# Designing a minibinder against an archaeal ACT domain-containing protein

The site on this archaeal ACT domain-containing protein posed a mixed chemical problem. It offered a strand edge with backbone groups available for hydrogen bonding, a partly nonpolar helix alongside, and both acidic and basic side chains around them. A binder had to accommodate all three.

Target sequence: MNTAELTEQYIESHKSIKDCLKHGIINYSSLSRKISRDLRIEKKSSKDAILIAAIRYTKKVKSEKIKEEEIKSLLRESDLEIKNRISVFVLEKGVYLDSLIDLEKKVRKNDDVFFSVEGTKSITLVISEKYGDEASRQFGDKTIARSSRNAVVIVKSPKSIEKVSGVLGYLATLFSDNNVNILESLSCWTDTLFIVREDDVAKVMQFMKFD

The starting binder had 64 residues, with its first strand paired to the target's strand and its first helix lying against the target's helix.

Starting sequence: MRRRRIFERAVRFLLKNGEFRFRLRREDGRLVVEVEPTDPDSRLNELIDRAQPLVTEYAESPSR

Backbone model:
């Protein structure tokens, strides 16, 4: 590894130092000496080369903060909608399409939740829990798994989301950092949807304020 | 910090007792939180009346 790569790797593996660089509160000369000693590269790399590498990497780290602020600004302009009492069914492929369509029409007529996604081995059906017994009766012989007491979280973003990269990744990190499991996720144009446990809704509403 | 716990309790109370739609949106720079029942049960409206002020107070408070 060259001096720049060693310096970058050191900073990435030391979160407290990386955070200080993001905030502009670290002495580069002191940092370069610390890196040189800790990596035992006094003979391989000059302190000036390590210093320059740290300064250049700080630009990258600060651009990550600028990108994060761009994403947060977009999310502040987004609306959030949450509906509880959601059931999730995992269905075998081979369910009668007409039956699935008929159920969808009934659910959507009442402005209730219906989403289905066909994968390579199964169909995931996300539906308002009030239709769960009906879905079980219609598809019971094809049901691999059923869960209840979930909620759907819908992030309704402005069209500008098409021009901002990394939004889905940022959101997924938020859920992970707050120990909220994502049971299902999908995005459709400007909407991003997550299925979570109902018990986690209050947490989600808190970290999704985007102040 | 105390407002976050009260907010969490209010939300959990609602979710245990009914089916709701929560909408969070920015209106003139302010965060507005609306709670609606998804069925016509009048008891849910009473629960909303009890919880809505706590949800609104939290949404209007600064995050710091």
């Amino acid at each position: 590894m060259n001096t720049a790569e060693l310096t970058e790797q050191y900073i990435e593996s030391h979160k407290s130092i990386k955070d200080c660089l993001k905030h502009g509160i670290i002495n580069y000369s002191s940092l370069s000496r610390k890196i040189s000693r800790d990596l035992r590269i006094e003979k391989k790399s000059s302190k000036d080369a390590i210093l320059i590498a740290a300064i250049r990497y700080t630009k990258k780290v600060k651009s990550e903060k600028i990108k994060e602020e761009e994403i947060k600004s977009l999310l502040r302009e987004s609306d959030l909608e949450i509906k509880n009492r959601i059931s999730v069914f995992v269905l075998e492929k081979g369910v009668y399409l007409d039956s699935l369509i008929d159920l969808e029409k009934k659910v959507r007529k009442n402005d209730d939740v219906f989403f289905s996604v066909e994968g390579t081995k199964s169909i995931t059906l996300v539906i308002s829990e009030k239709y769960g017994d009906e879905a079980s009766r219609q598809f019971g012989d094809k049901t691999i798994a059923r869960s209840s007491r979930n909620a759907v979280v819908i992030v309704k973003s402005p069209k500008s989301i098409e021009k901002v990269s990394g939004v889905l990744g940022y959101l997924a990190t938020l859920f992970s950092d707050n120990n909220v499991n994502i049971l299902e996720s999908l995005s459709c144009w400007t909407d991003t949807l997550f299925i979570v446990r109902e018990d986690d809704v209050a947490k989600v509403m808190q970290f999704m304020k985007f102040d | 910090m105390r407002r976050r716990r009260i907010f969490e309790r209010a939300v959990r109370f609602l979710l245990k007792n009914g089916e709701f739609r929560f909408r969070l949106r920015r209106e003139d720079g302010r965060l507005v939180v609306e709670v609606e029942p998804t069925d016509p049960d009048s008891r849910l409206n009473e629960l909303i009346d009890r919880a809505q002020p706590l949800v609104t107070e939290y949404a209007e408070s600064p995050s710091r």

All structures, and all gains, losses and neutral effects described here, came from computation rather than measurement. Each variant carried one binder mutation and was compared with the parent sequence, meaning the best design up to that point.

## R21Y

R21Y was predicted to be tolerated. On the binder's first strand, R21 had rested against target E81 and K83 and formed salt bridges with E81 and D111, despite sharing K83's positive charge. Tyrosine still lay against E81 and K83 and hydrogen-bonded to the D111 backbone, while binder E19 gained a salt bridge with K83. These changes may have offset the lost ion pairs. The parent sequence stayed the same.

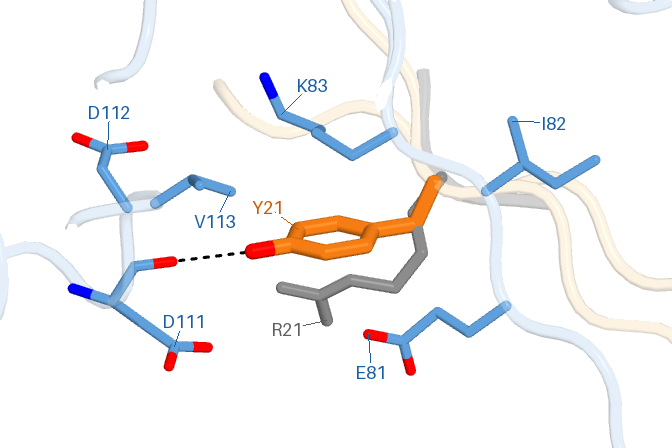
R21Y near target E81, K83 and D111, with the old side chain in gray, the new one in orange and target residues in blue. Dashes in these pictures mark polar contacts in a single prediction; the text follows the consensus of the predictions, so the two can differ.

## G18A

Predicted affinity was lower with G18A. In the loop before the first strand, the glycine backbone had hydrogen-bonded to target N84 and R85, whereas alanine kept only the bond to N84. Glycine allows backbone angles that are awkward for other residues, and this turn may have needed that freedom. G18 was retained.

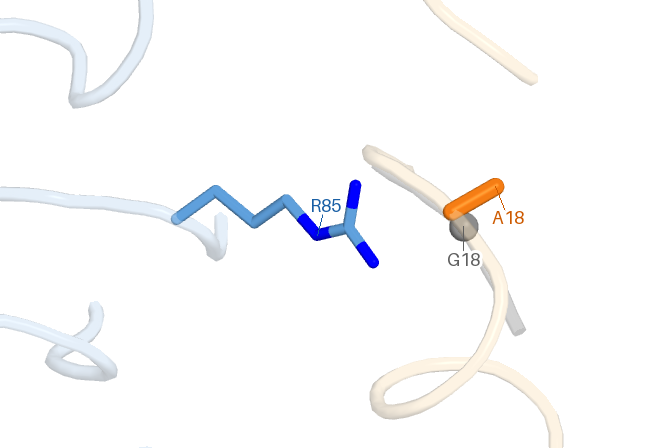
G18A beside target R85.

## V33A

V33A gave a large predicted gain. V33, on the binder's second strand, had only grazed target M205, and alanine made no consistent target contact. Elsewhere, binder R12 met target A202, F20 settled against N84, and the L15 backbone hydrogen-bonded to R85. Other contacts disappeared, including those of binder F7 and L24 with Q206 and M205, respectively. The smaller side chain may have let the binder seat differently, though the contacts did not explain the size of the gain. This variant became the parent sequence.

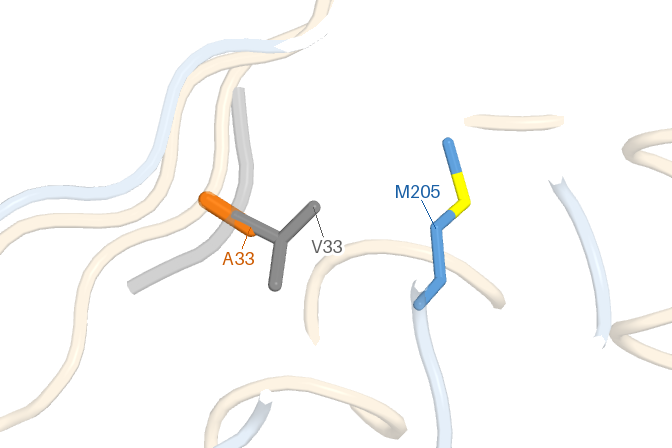
V33A and target M205.

## R23Y

R23Y was predicted to be damaging and was not kept. R23, on the first strand, had formed a salt bridge with target E81. Tyrosine still touched E81 but could not complement its charge, which probably contributed to the loss. The contacts gained by binder R12, L15 and F20 with V33A also disappeared.

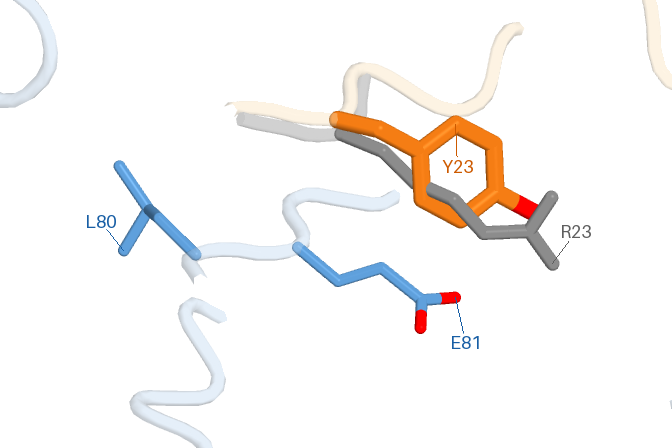
R23Y beside target L80 and E81.

## R21D

A predicted loss followed R21D. Aspartate stayed against target E81 and K83, but gave up arginine's salt bridges with E81 and D111 and placed a negative charge close to E81. Since neutral tyrosine had been tolerated in the earlier parent sequence, repulsion was a likelier cause than the missing salt bridges alone. R21 remained.

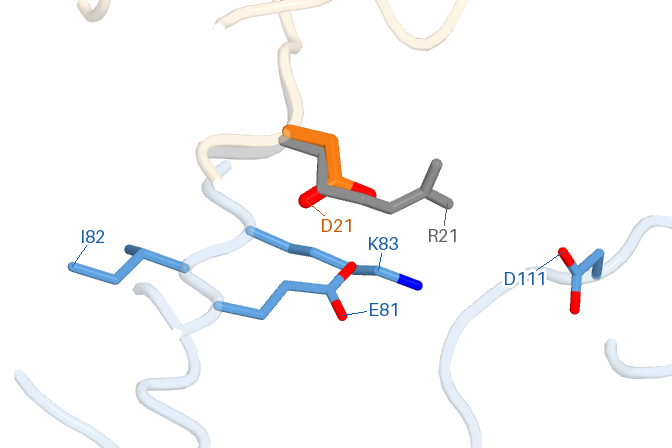
R21D among target E81, I82, K83 and D111.

## E19N

With E19N, predicted affinity fell. The loop glutamate had lain against target R85, close to the like-charged D112. Asparagine kept the R85 contact and removed that possible repulsion, but binder F20 lost its side-chain contact with N84. A negative charge may have been useful near R85, although the contacts left the cause uncertain. The mutation was dropped.

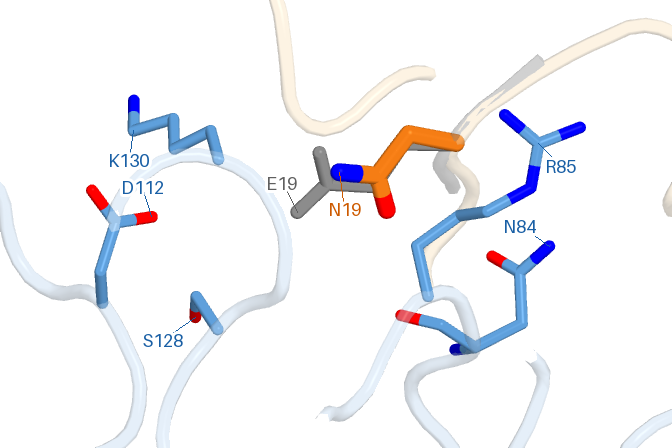
E19N with target R85, D112 and K130.

## F20Y

F20Y was also predicted to be damaging. At the start of the first strand, F20 had both hydrogen-bonded to target N84 through its backbone and leaned against it. Tyrosine preserved only the hydrogen bond, and binder E8 and R12 lost contact with target Q206 and A202, respectively. The added hydroxyl may have been hard to accommodate without shifting the ring. The parent sequence kept F20.

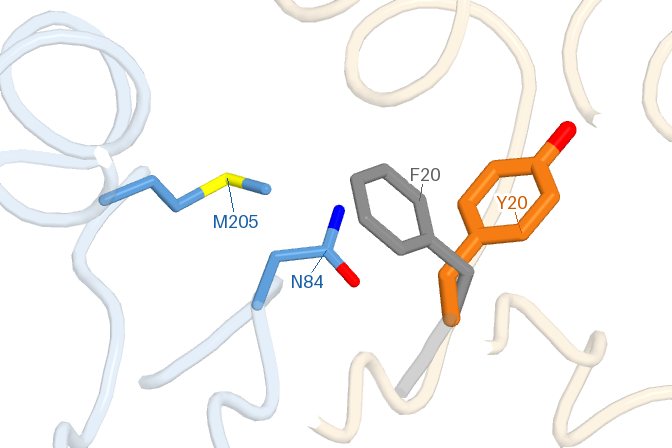
F20Y with target N84 and M205.

## E8R

E8R brought a predicted loss and was discarded. E8, on the first helix, had touched target A202 and Q206. Arginine kept both contacts and added a hydrogen bond to Q206, but its helix neighbours R4 and R12 lost their close contacts with Q206 and A202. Another long, positive side chain between these arginines may have disturbed them.

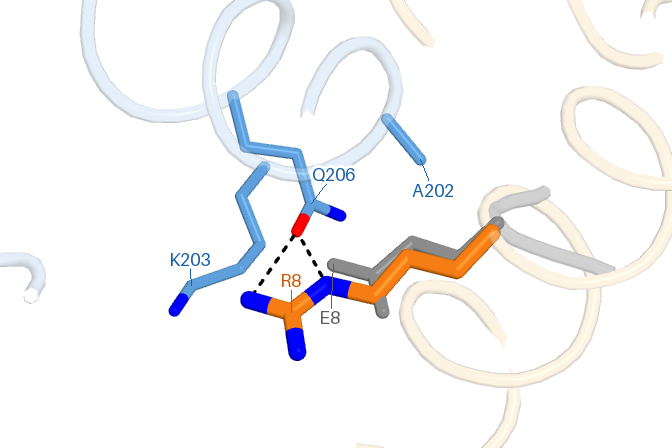
E8R near target A202, K203 and Q206.

## E8N

E8N left predicted affinity about the same. The shorter, neutral asparagine still touched target A202 and exchanged close packing with Q206 for a hydrogen bond, with no changes elsewhere. This suggested that position 8 did not require a negative charge. With no clear gain, E8 stayed.

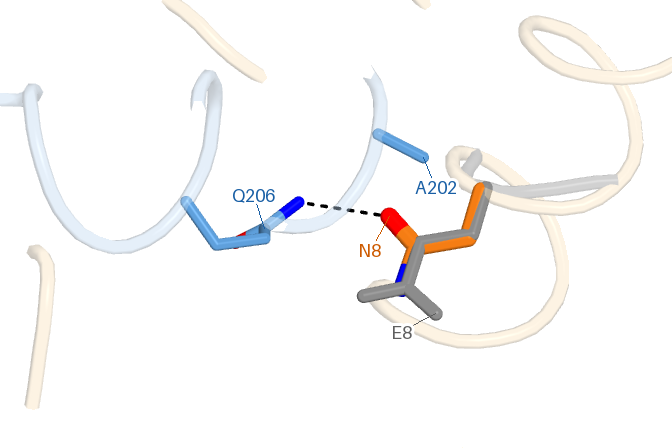
E8N beside target A202 and Q206.

## F7T

F7T was predicted to be severely damaging. From the first helix, the phenylalanine ring had covered target M205, whereas threonine made no lasting target contact. Binder R4, F20 and F22 also lost packing with Q206, N84 and I82, respectively. Although binder L24 now reached M205, the small, polar threonine apparently could not replace an aromatic ring against methionine. F7 was kept.

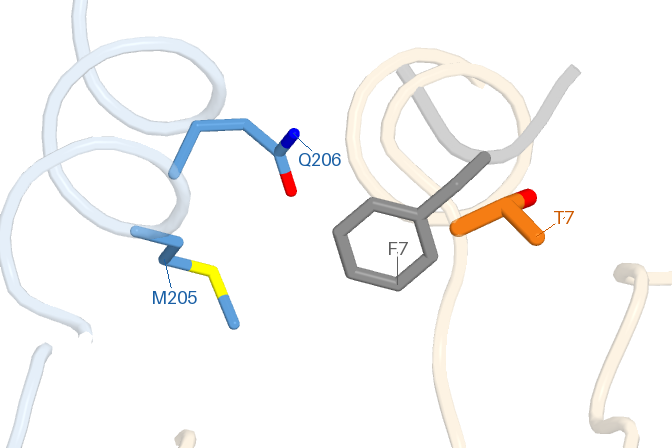
F7T facing target M205 and Q206.

## R23A

Predicted affinity dropped with R23A, so it was not carried forward. Alanine only brushed target L80 and E81, and the salt bridge to E81 vanished, as did the one from binder R21 to D111. Both a large and a small neutral replacement had now fared worse, suggesting that the positive charge mattered at position 23.

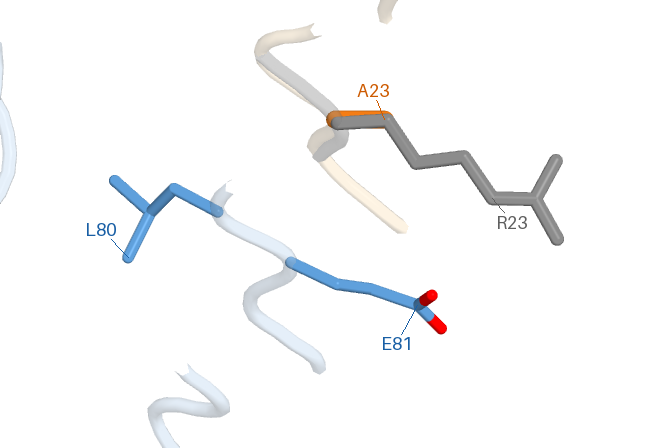
R23A beside target L80 and E81.

## F22Y

F22Y was predicted to be advantageous and became the new parent sequence. Like phenylalanine, tyrosine paired its backbone with target I82 in the middle of the strand interface and set its ring against I82 and M205. No target hydrogen bond appeared for its hydroxyl, so the benefit may have been indirect. Binder F7 regained contact with Q206, E8 hydrogen-bonded to Q206, and E19 formed a salt bridge with K130, while E8 and R12 lost packing against the target helix.

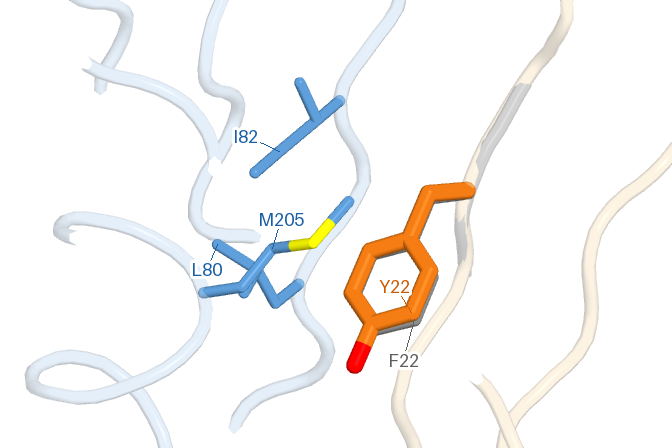
F22Y among target L80, I82 and M205.

## L24Q

L24Q produced a predicted loss. On the first strand, L24 had paired its backbone with target L80 and rested its side chain against K209. Glutamine kept the pairing, moved against L80 and hydrogen-bonded to the M208 backbone. However, the bond from binder R26 to the F210 backbone and the salt bridge from binder D39 to R85 were lost. A polar amide may have suited these largely nonpolar surroundings less well, and leucine was retained.

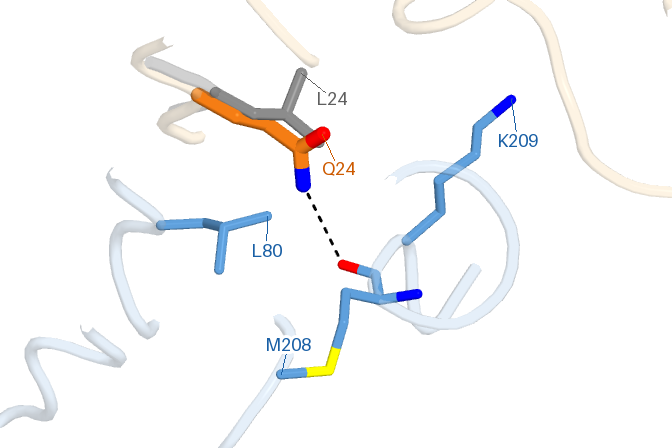
L24Q with target L80, M208 and K209.

## Y58K

The predicted loss with Y58K was large. In this parent sequence, Y58 on the second helix made only glancing contact with target Q206 and K209, and lysine made none consistently. The hydrogen bonds from binder E8 to Q206 and from the A59 backbone to K209 disappeared, along with the D39 salt bridge to R85. The ring may have supported the binder's own fold, or lysine may have been unwelcome near K209, but direct contacts could not settle this. Y58 stayed.

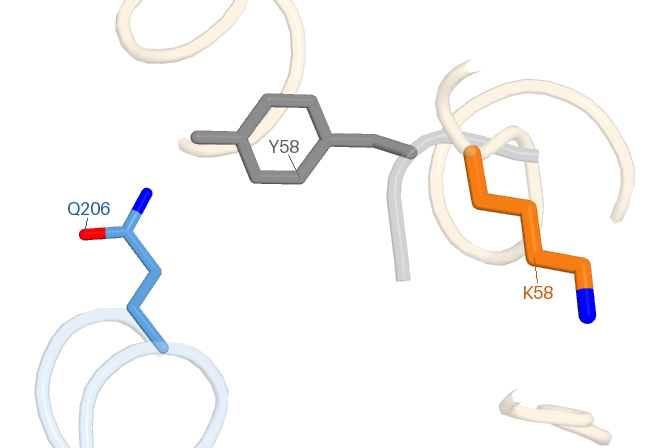
Y58K and target Q206.

## R26Y

R26Y was predicted to be tolerated. At the far end of the first strand, arginine had hydrogen-bonded to the backbones of target R76 and F210. Tyrosine instead lay against R76 and D211, apparently an even exchange of polar bonds for surface contact. The parent sequence was unchanged.

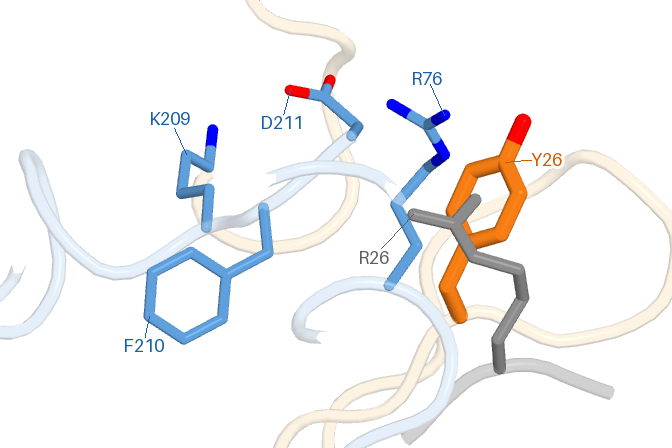
R26Y among target R76, K209, F210 and D211.

## V33A+F22Y

The best design overall carried V33A+F22Y, with a confidently modelled interface and much higher predicted affinity than the starting binder.

Final sequence: MRRRRIFERAVRFLLKNGEFRYRLRREDGRLVAEVEPTDPDSRLNELIDRAQPLVTEYAESPSR

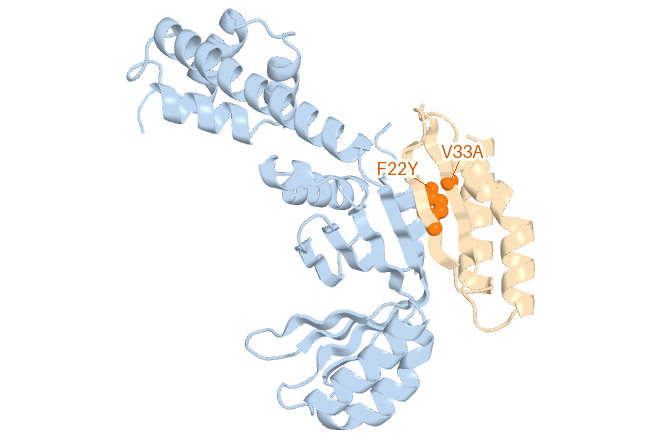
The final complex, with the target in pale blue, the binder in pale orange and the mutated side chains as orange spheres.

## What the predictions favored

The modelled interface rested on backbone hydrogen bonds from binder positions 20, 22 and 24 to target N84, I82 and L80, with F7, V11 and Y22 covering target M205. The predictions favored an aromatic ring at 7, phenylalanine at 20, tyrosine at 22 and leucine at 24. Around this core, they favored glycine and glutamate at loop positions 18 and 19, and arginine at 23 opposite target E81. Alanine at 33 and tyrosine at 58 mattered greatly despite little direct contact.

There was more latitude at 21 and 26, which accepted arginine or tyrosine, and at 8, which accepted glutamate or asparagine. The changes to avoid were a negative charge at 21, loss of the positive charge at 23, arginine at 8, lysine at 58, and polar replacements for the nonpolar side chains at 7 and 24.